Side-chain replacements in a minibinder against a pseudouridine synthase

The target is a pseudouridine synthase from an Oceanospirillaceae bacterium, or possibly one domain of it: MASLHQDVLRELGILQLELQTLGLWSDIAPSEDALLSTEPFCCDLMGFGEWLQWIFIPRLSYLAEREGEMPTKSGIYPMAEEAFRDLEGTTKGLMGSISRMDGLLTR

The starting binder is a helical miniprotein of 91 residues: MSKKVEKIIEEIKKEKEKIMKKLKKLPPKIRKKLIKIYAKILGKIVKKIMKKASKDLTEEEEVQVILRIPEIMAKFLKELRKIKEEVKKSQ

Computed backbone of the complex, before any changes:
């Protein structure tokens, strides 16, 4: 039976693949100032995919790899609905991964 | 859940409500023009709150706050869309 940490790491891998498939994954990191300005990402709506790639995935990967205490509430799905609504026809895999991630991180 | 985390979340929600109240007091045509500006202001406020709070939070607590912010901001954006639609109908 996989641990929560292993389940989170597995789902983060799926999330990365979904972002890559949709062209939302960049090999070029934002500047340090841009990373700070996308936290919170909402002042730049174009940035939710970047927020997932550059903040969400690395921060959770770090905690899960160290077997740290995982969050007990997560509500990223509603923002994914807002940010990706123009991509609606091609986003089922991405939205499914995000929904599963919220589920894993809400106890 | 950490009391520190909940206090920060409540602070963010409070700032969101302050902005919504200011927008709703404005005449409809001015409201429409200021929506993007006020959304940007909320983003900067949340950034300042997080920067200040990170000094007192563990990594786990900071990640916990970070994961709660998207649903707050999504609700805010939905409320802004309702305001846009109400202005459009009143014209």
């Amino acid at each position: 039976m996989a641990s929560l940490h292993q389940d989170v790491l597995r789902e983060l891998g799926i999330l990365q693949l979904e972002l890559q498939t949709l062209g939302l994954w960049s090999d070029i990191a934002p500047s340090e100032d841009a990373l700070l300005s996308t936290e919170p990402f909402c002042c730049d709506l174009m940035g939710f995919g970047e927020w997932l790639q550059w903040i969400f995935i690395p921060r959770l990967s770090y905690l899960a790899e160290r077997e740290g205490e995982m969050p007990t509430k997560s509500g990223i799905y509603p923002m994914a609905e807002e940010a990706f609504r123009d991509l609606e026809g091609t986003t089922k895999g991405l939205m499914g991964s995000i929904s599963r991630m919220d589920g894993l991180l809400t106890r | 859940m950490s009391k520190k985390v909940e206090k920060i979340i409540e602070e963010i929600k409070k700032e969101k409500e302050k902005i919504m109240k200011k927008l709703k007091k404005l005449p409809p045509k001015i409201r429409k023009k200021l929506i993007k500006i006020y959304a940007k202001i909320l983003g900067k406020i949340v950034k300042k709150i997080m920067k200040k709070a990170s000094k007192d939070l563990t990594e786990e607590e900071e990640v916990q706050v970070i994961l709660r912010i998207p649903e707050i901001m999504a609700k805010f954006l939905k409320e802004l869309r309702k305001i846009k639609e109400e202005v459009k109908k009143s014209q």

The site on the target combines a hydrophobic patch (W51, F56, L60, I76, M79), a loop running through P71 to G75, and charged residues such as R59, R66 and E82. The binder meets it mainly through helix 3, placing I66, L67 and P70 on the patch, while helix 2 reaches the target near S37.

All structures and outcomes here come from computation, and no affinity has been measured. Each variant is made from, and compared with, the working design, meaning the best so far. Below, residues belong to the binder unless assigned to the target.

What does K47R/E60N do to the starting design?

Prediction: The modelled interface deteriorates, and neither replacement is kept. On helix 2, R47 still meets target S37 but leaves target L36. On helix 3, the shorter, neutral N60 gives up packing on target L63 and hydrogen-bonds to the backbone of target E69. E59 also loses its salt bridge to target R59, and Q64 its hydrogen bonds to target T72. Either replacement could be responsible.

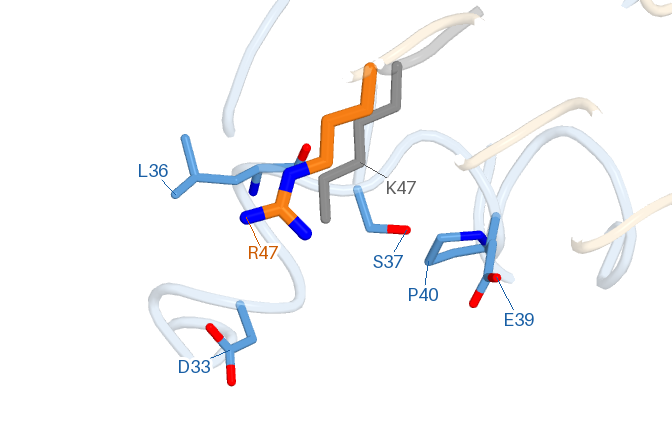
K47R beside target L36, S37 and E39, with the old side chain gray, the new one orange and target residues blue. These views use one predicted model apiece and draw its polar contacts as dashes; the discussion ignores those that don't recur across predictions.

How does P70I/M73G fare?

Prediction: Predicted affinity is about the same, so the working design stands. Like proline, I70 lies against target W51, I76 and M79, though it trades target F41 for F48. Position 73 is marginal before and after. L67 loses some contact while L42 and V46 reach target F41, so gains and losses may cancel.

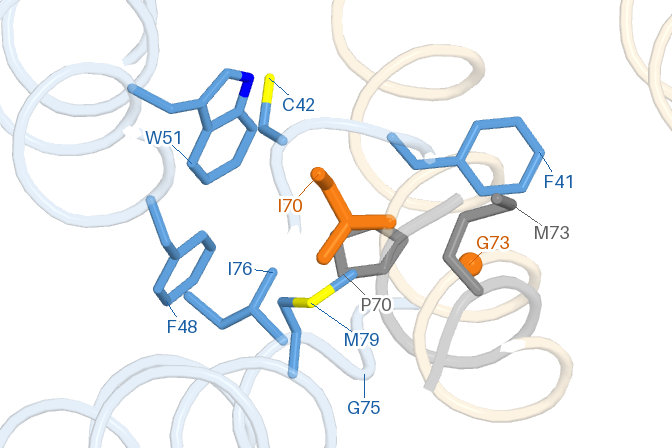
P70I/M73G among target F41, F48, W51, I76 and M79.

What follows from Q64S/K78R?

Prediction: The modelled interaction holds steady, and the pair is set aside. Q64 packs on target P71 and hydrogen-bonds to target T72 and K73, whereas the small serine only grazes that proline. Farther along helix 3, R78 makes fuller contact with target E82. Either the glutamine's bonds add little or the arginine compensates.

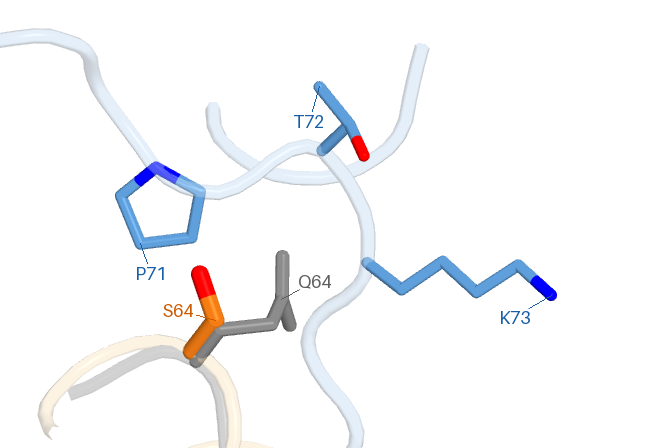
Q64S next to target P71, T72 and K73.

What happens with a pair of tyrosines, E60Y/Q64Y?

Prediction: This variant is predicted to bind more weakly and is dropped. Both rings find the target loop, Y60 along target E69 to P71 and Y64 along target P71 to K73. However, the hydrogen bonds from position 64 disappear, as do position 60's contact with target L63 and the bridge from E59 to target R59. Aromatic packing appears a poor exchange here.

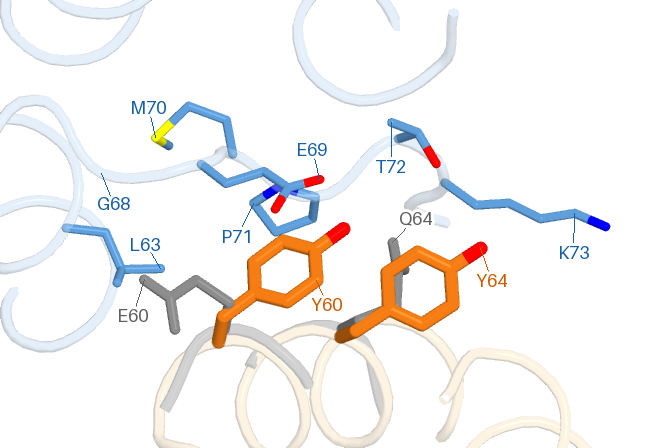
E60Y/Q64Y along target residues E69 to K73.

How does V46F/L67F compare?

Prediction: Predicted affinity is lower, so V46 and L67 stay. Position 46 has no lasting target contact with either side chain. F67 retains target F56, L60 and P71 and the backbone hydrogen bond to target G75, leaves target S74, and adds target W51 and L105. Q64 loses a hydrogen bond to target T72. These contacts do not clearly explain the decline.

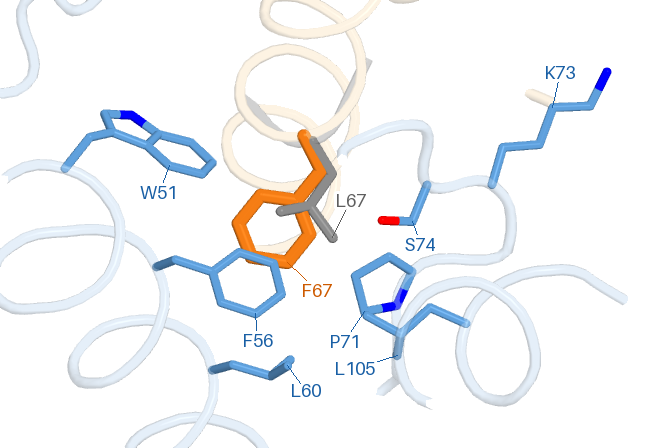
L67F among target W51, F56, L60, P71 and L105.

What is the effect of M1E/P70H?

Prediction: The modelled interaction gets much weaker, and the variant is discarded. At the binder's N terminus, E1 gains a salt bridge to target K73. H70 reaches target F48 but loses target I76, and L67 loses both target L60 and its backbone bond to target G75. A bulky, polar ring in this hydrophobic patch is the likelier cause, although it is not tested alone.

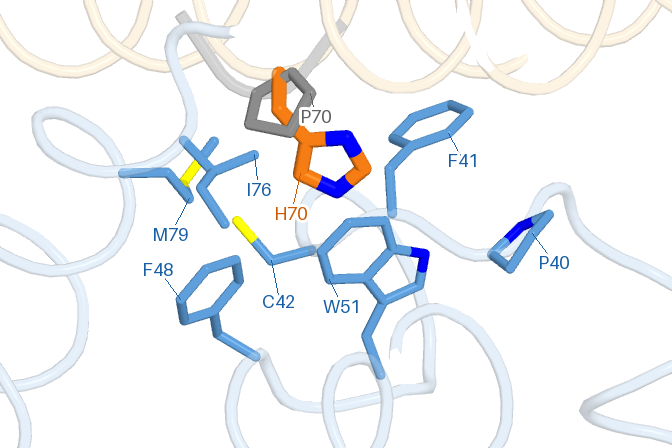
P70H with target F41, F48, W51, I76 and M79.

How does E60D/V63I turn out?

Prediction: The modelled interface deteriorates, leaving the working design as it is. I63 touches target R59 and L63, just as valine does. D60 forms a salt bridge with target R66 but no longer packs on target L63 and E69, and the links from E59 to target R59 and Q64 to target T72 go. The resemblance to the E60N variant suggests that glutamate's length matters.

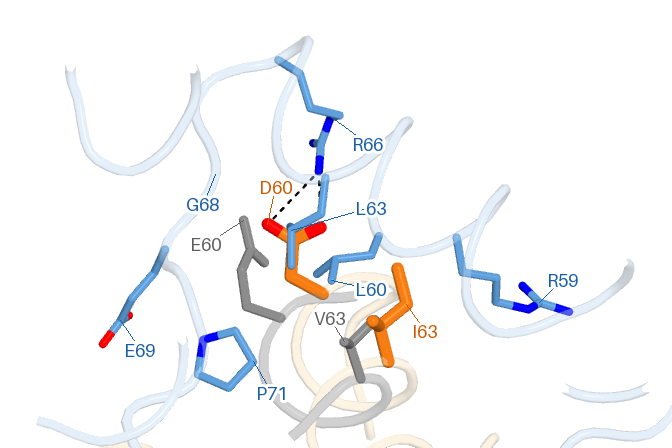
E60D/V63I near target R59, L63, R66 and E69.

What comes of shortening two side chains with K47A/Q64S?

Prediction: Predicted affinity hardly moves, and neither replacement is adopted. A47 only brushes target L36 and S37, where lysine packs, and S64 again lacks the hydrogen bonds to the target loop. With no R78 to compensate this time, both original side chains look dispensable.

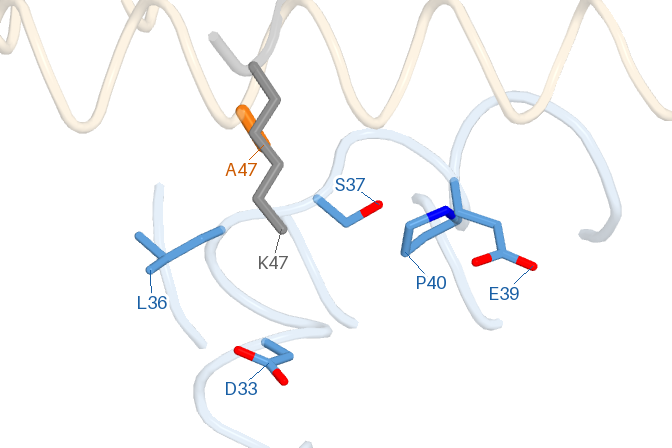
K47A beside target L36, S37 and E39.

How does the design respond to E71H/K78N?

Prediction: It is predicted to bind far more weakly, so the pair is rejected. E71 sits against target G75, backbone hydrogen-bonded to backbone, whereas H71 loses that bond and makes only glancing contact. N78 loses lysine's faint touch on target E82. Contacts also shift at E59, E60 and Q64, suggesting that a ring at 71 may disturb how helix 3 sits.

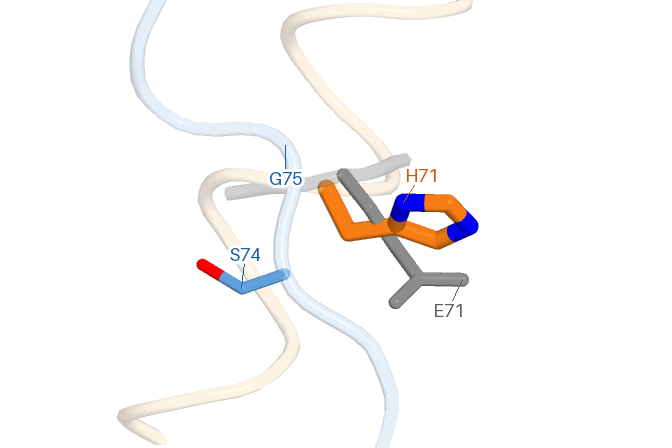
E71H by target S74 and G75, with the old binder superimposed on the new pose.

Where does K78R/R81Y lead?

Prediction: The modelled interaction gets weaker, and the variant is not kept. R78 gains salt bridges to target E81 and E82, but Y81 only skims target E82 and R85, losing arginine's bridge to that glutamate. Since K78R is tolerated alongside Q64S, removing R81 is the more probable cost.

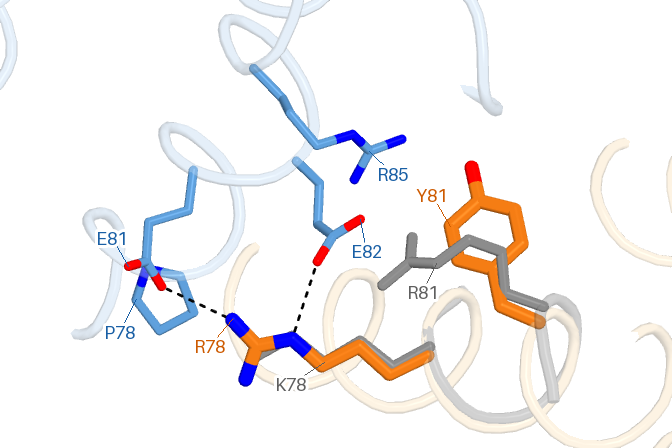
K78R/R81Y facing target P78, E81, E82 and R85.

What does I66M/E71A do?

Prediction: The modelled interface improves, and this becomes the working design. Isoleucine at 66 contacts only target W51, while the longer, flexible methionine also reaches target F56 and R59. A71 preserves the packing and backbone bond at target G75, which evidently need no glutamate. The gain comes although E59 loses its bridge to target R59 and L67 leaves target L60. Methionine's reach is a plausible reason, but alanine may contribute too.

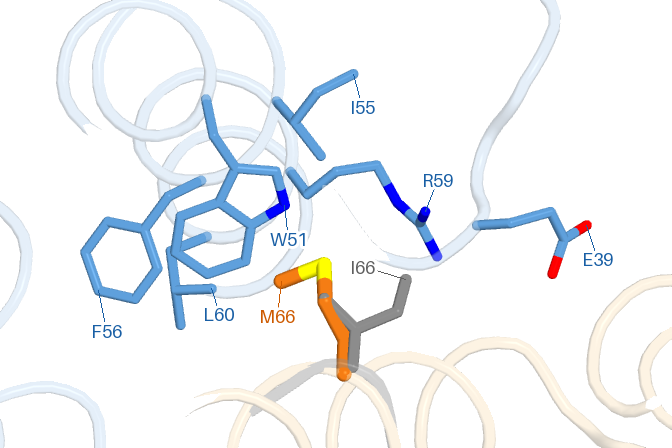
I66M with target W51, I55, F56 and R59.

With M66 and A71 in place, what does G43E/A74D bring?

Prediction: Predicted affinity is far lower, and the variant is abandoned. In the working design, G43 on helix 2 just reaches target C43, and A74 on helix 3 rests against target P78 and M79. The variant cannot be placed reliably on the target, so its contacts are unknown. Pressing a charged aspartate against those two nonpolar residues is probably costly, though glutamate at 43 could also be at fault.

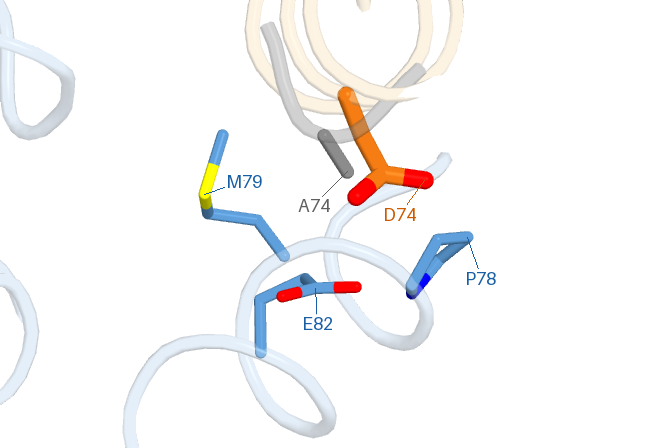
A74D beside target P78, M79 and E82.

How does K47Y/P70F fare?

Prediction: The modelled interaction gets weaker, and both replacements are dropped. Y47 rests on target L36 and S37, whereas lysine in this background meets target E39. F70 adds target F48 and W51 but, like histidine, loses target I76. M66 also leaves target F56 and R59, and A71 loses its backbone bond to target G75. The large ring at 70 may prop the helix out of position.

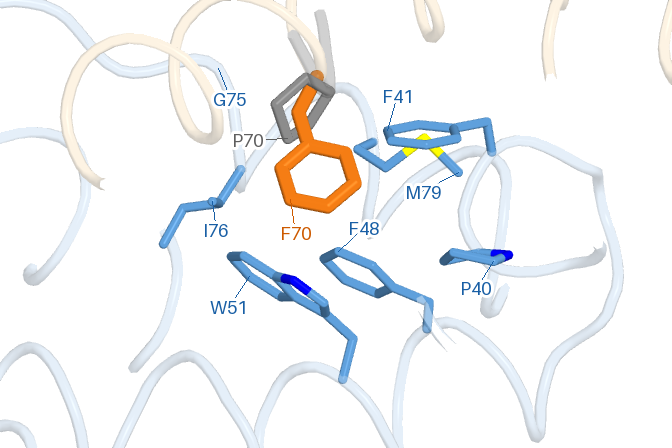
P70F among target F41, F48, W51, I76 and M79.

What is the result of V46I/K51E?

Prediction: The variant is predicted to bind about as tightly as the working design, which stays in place. Neither of these helix 2 positions holds a lasting contact with the target, before or after. That probably explains why a larger side chain at 46 and a charge reversal at 51 make so little difference.

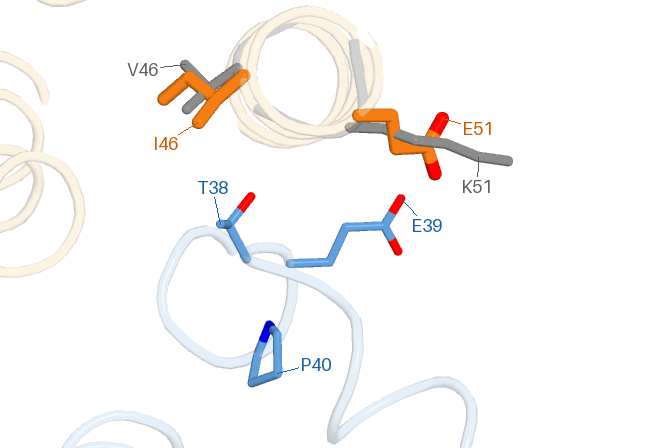
V46I/K51E with target T38, E39 and P40.

What happens with K40R/E62D?

Prediction: The modelled interface is about as good as before, and the pair is not carried forward. K40 on helix 2 only grazes target C43, and arginine finds no steady partner. On helix 3, D62 keeps the salt bridge to target R59 despite being shorter, so either acid seems to serve. P70 leaves target F41 and M73 leaves target C42, with no evident net cost.

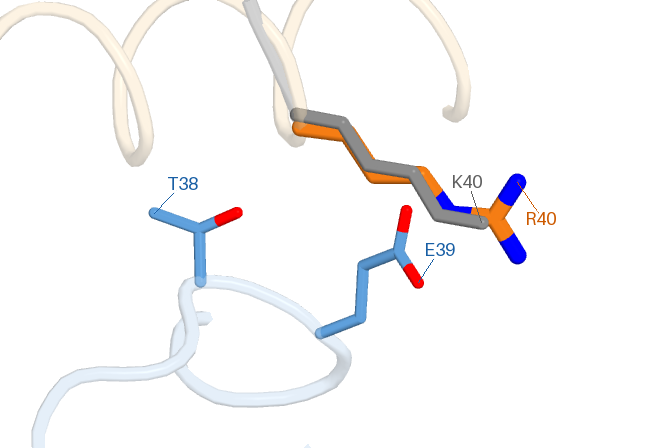
K40R with target T38 and E39.

How does M66Y/R81H compare?

Prediction: The modelled interface deteriorates sharply, so M66 and R81 stay. Y66 keeps contact with target R59 but loses target W51 and F56, perhaps because a rigid ring cannot follow methionine's path into the patch. H81, shorter than arginine and mostly uncharged, loses the salt bridge to target E82 and gains nothing in its place. Both losses may contribute.

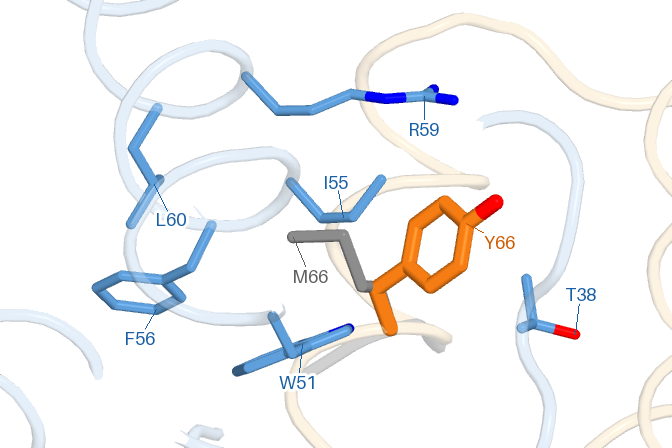
M66Y near target W51, I55, F56 and R59.

What follows from E59R/E62D?

Prediction: Predicted affinity is essentially unchanged, and the working design stands. Position 59 gives up its salt bridge to target R66, but the long arginine still lies against target Y62 and adds target L63. D62 again pairs with target R59. Either the bridge from position 59 matters little or the extra packing makes up for it.

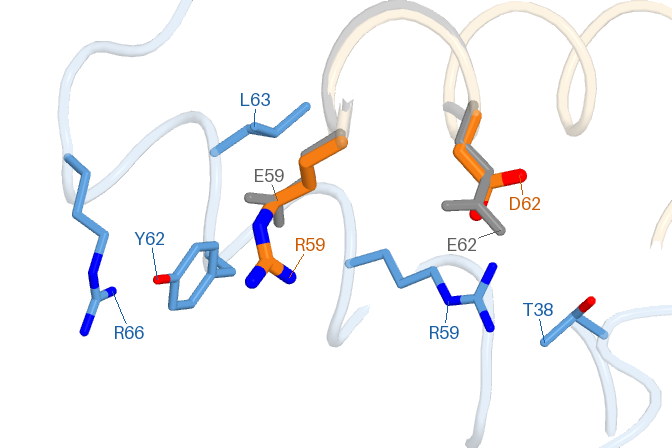
E59R/E62D facing target R59, Y62, L63 and R66.

What is the effect of A39I/A74G?

Prediction: This variant is predicted to bind more tightly and becomes the working design. On helix 2, I39 brushes target C42 as well as C43. G74 makes lighter contact with target P78 and M79 than alanine does, while L77 newly reaches target E82. E59 leaves target Y62, and M73 leaves target C42. Removing a methyl group may let helix 3 settle closer, but the contacts do not clearly explain the gain, and neither replacement is tested alone.

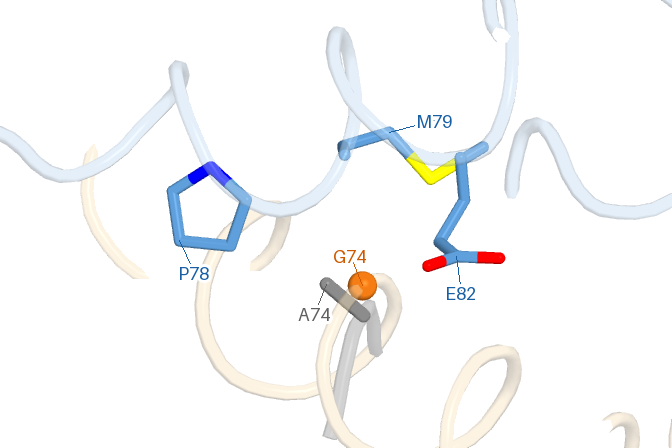
A74G beside target P78, M79 and E82.

The best design overall carries A39I/I66M/E71A/A74G. Its interface is modelled with confidence, and its predicted affinity is far higher than that of the starting binder. Its sequence is: MSKKVEKIIEEIKKEKEKIMKKLKKLPPKIRKKLIKIYIKILGKIVKKIMKKASKDLTEEEEVQVMLRIPAIMGKFLKELRKIKEEVKKSQ

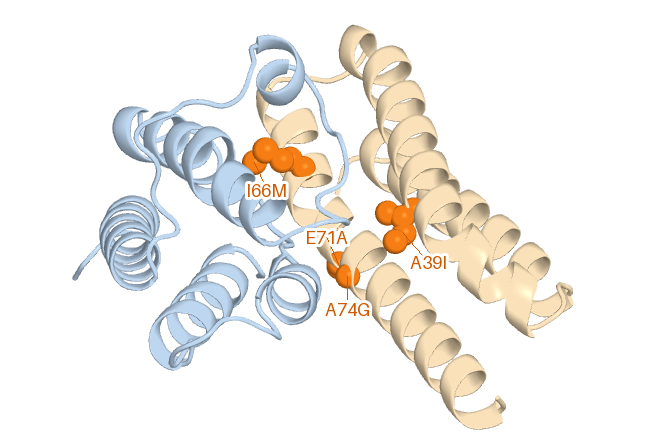
The final complex, with the target pale blue, the binder pale orange and the side chains that differ from the start as orange spheres.

Against this target, the predictions favor a helix that lays nonaromatic, hydrophobic side chains on the patch around target W51, F56, I76 and M79. Methionine suits position 66, leucine 67, and proline 70, where isoleucine is also tolerated. Small residues fit nearby, with alanine at 71 keeping the backbone bond to target G75 and glycine at 74 facing target P78 and M79. Around this core, the favored pattern is glutamate at 60 near target R66 and E69, either acid at 62 for target R59, and arginine at 81 for target E82.

Positions 40, 51 and 59 look more forgiving, and 47 and 64 accept smaller side chains. The predictions argue against aromatic rings at 60, 64, 66, 67, 70, 71 and 81, shorter side chains at 60, and the pair of acids at 43 and 74. Because every replacement is tested with a partner, each preference at a single position remains an inference.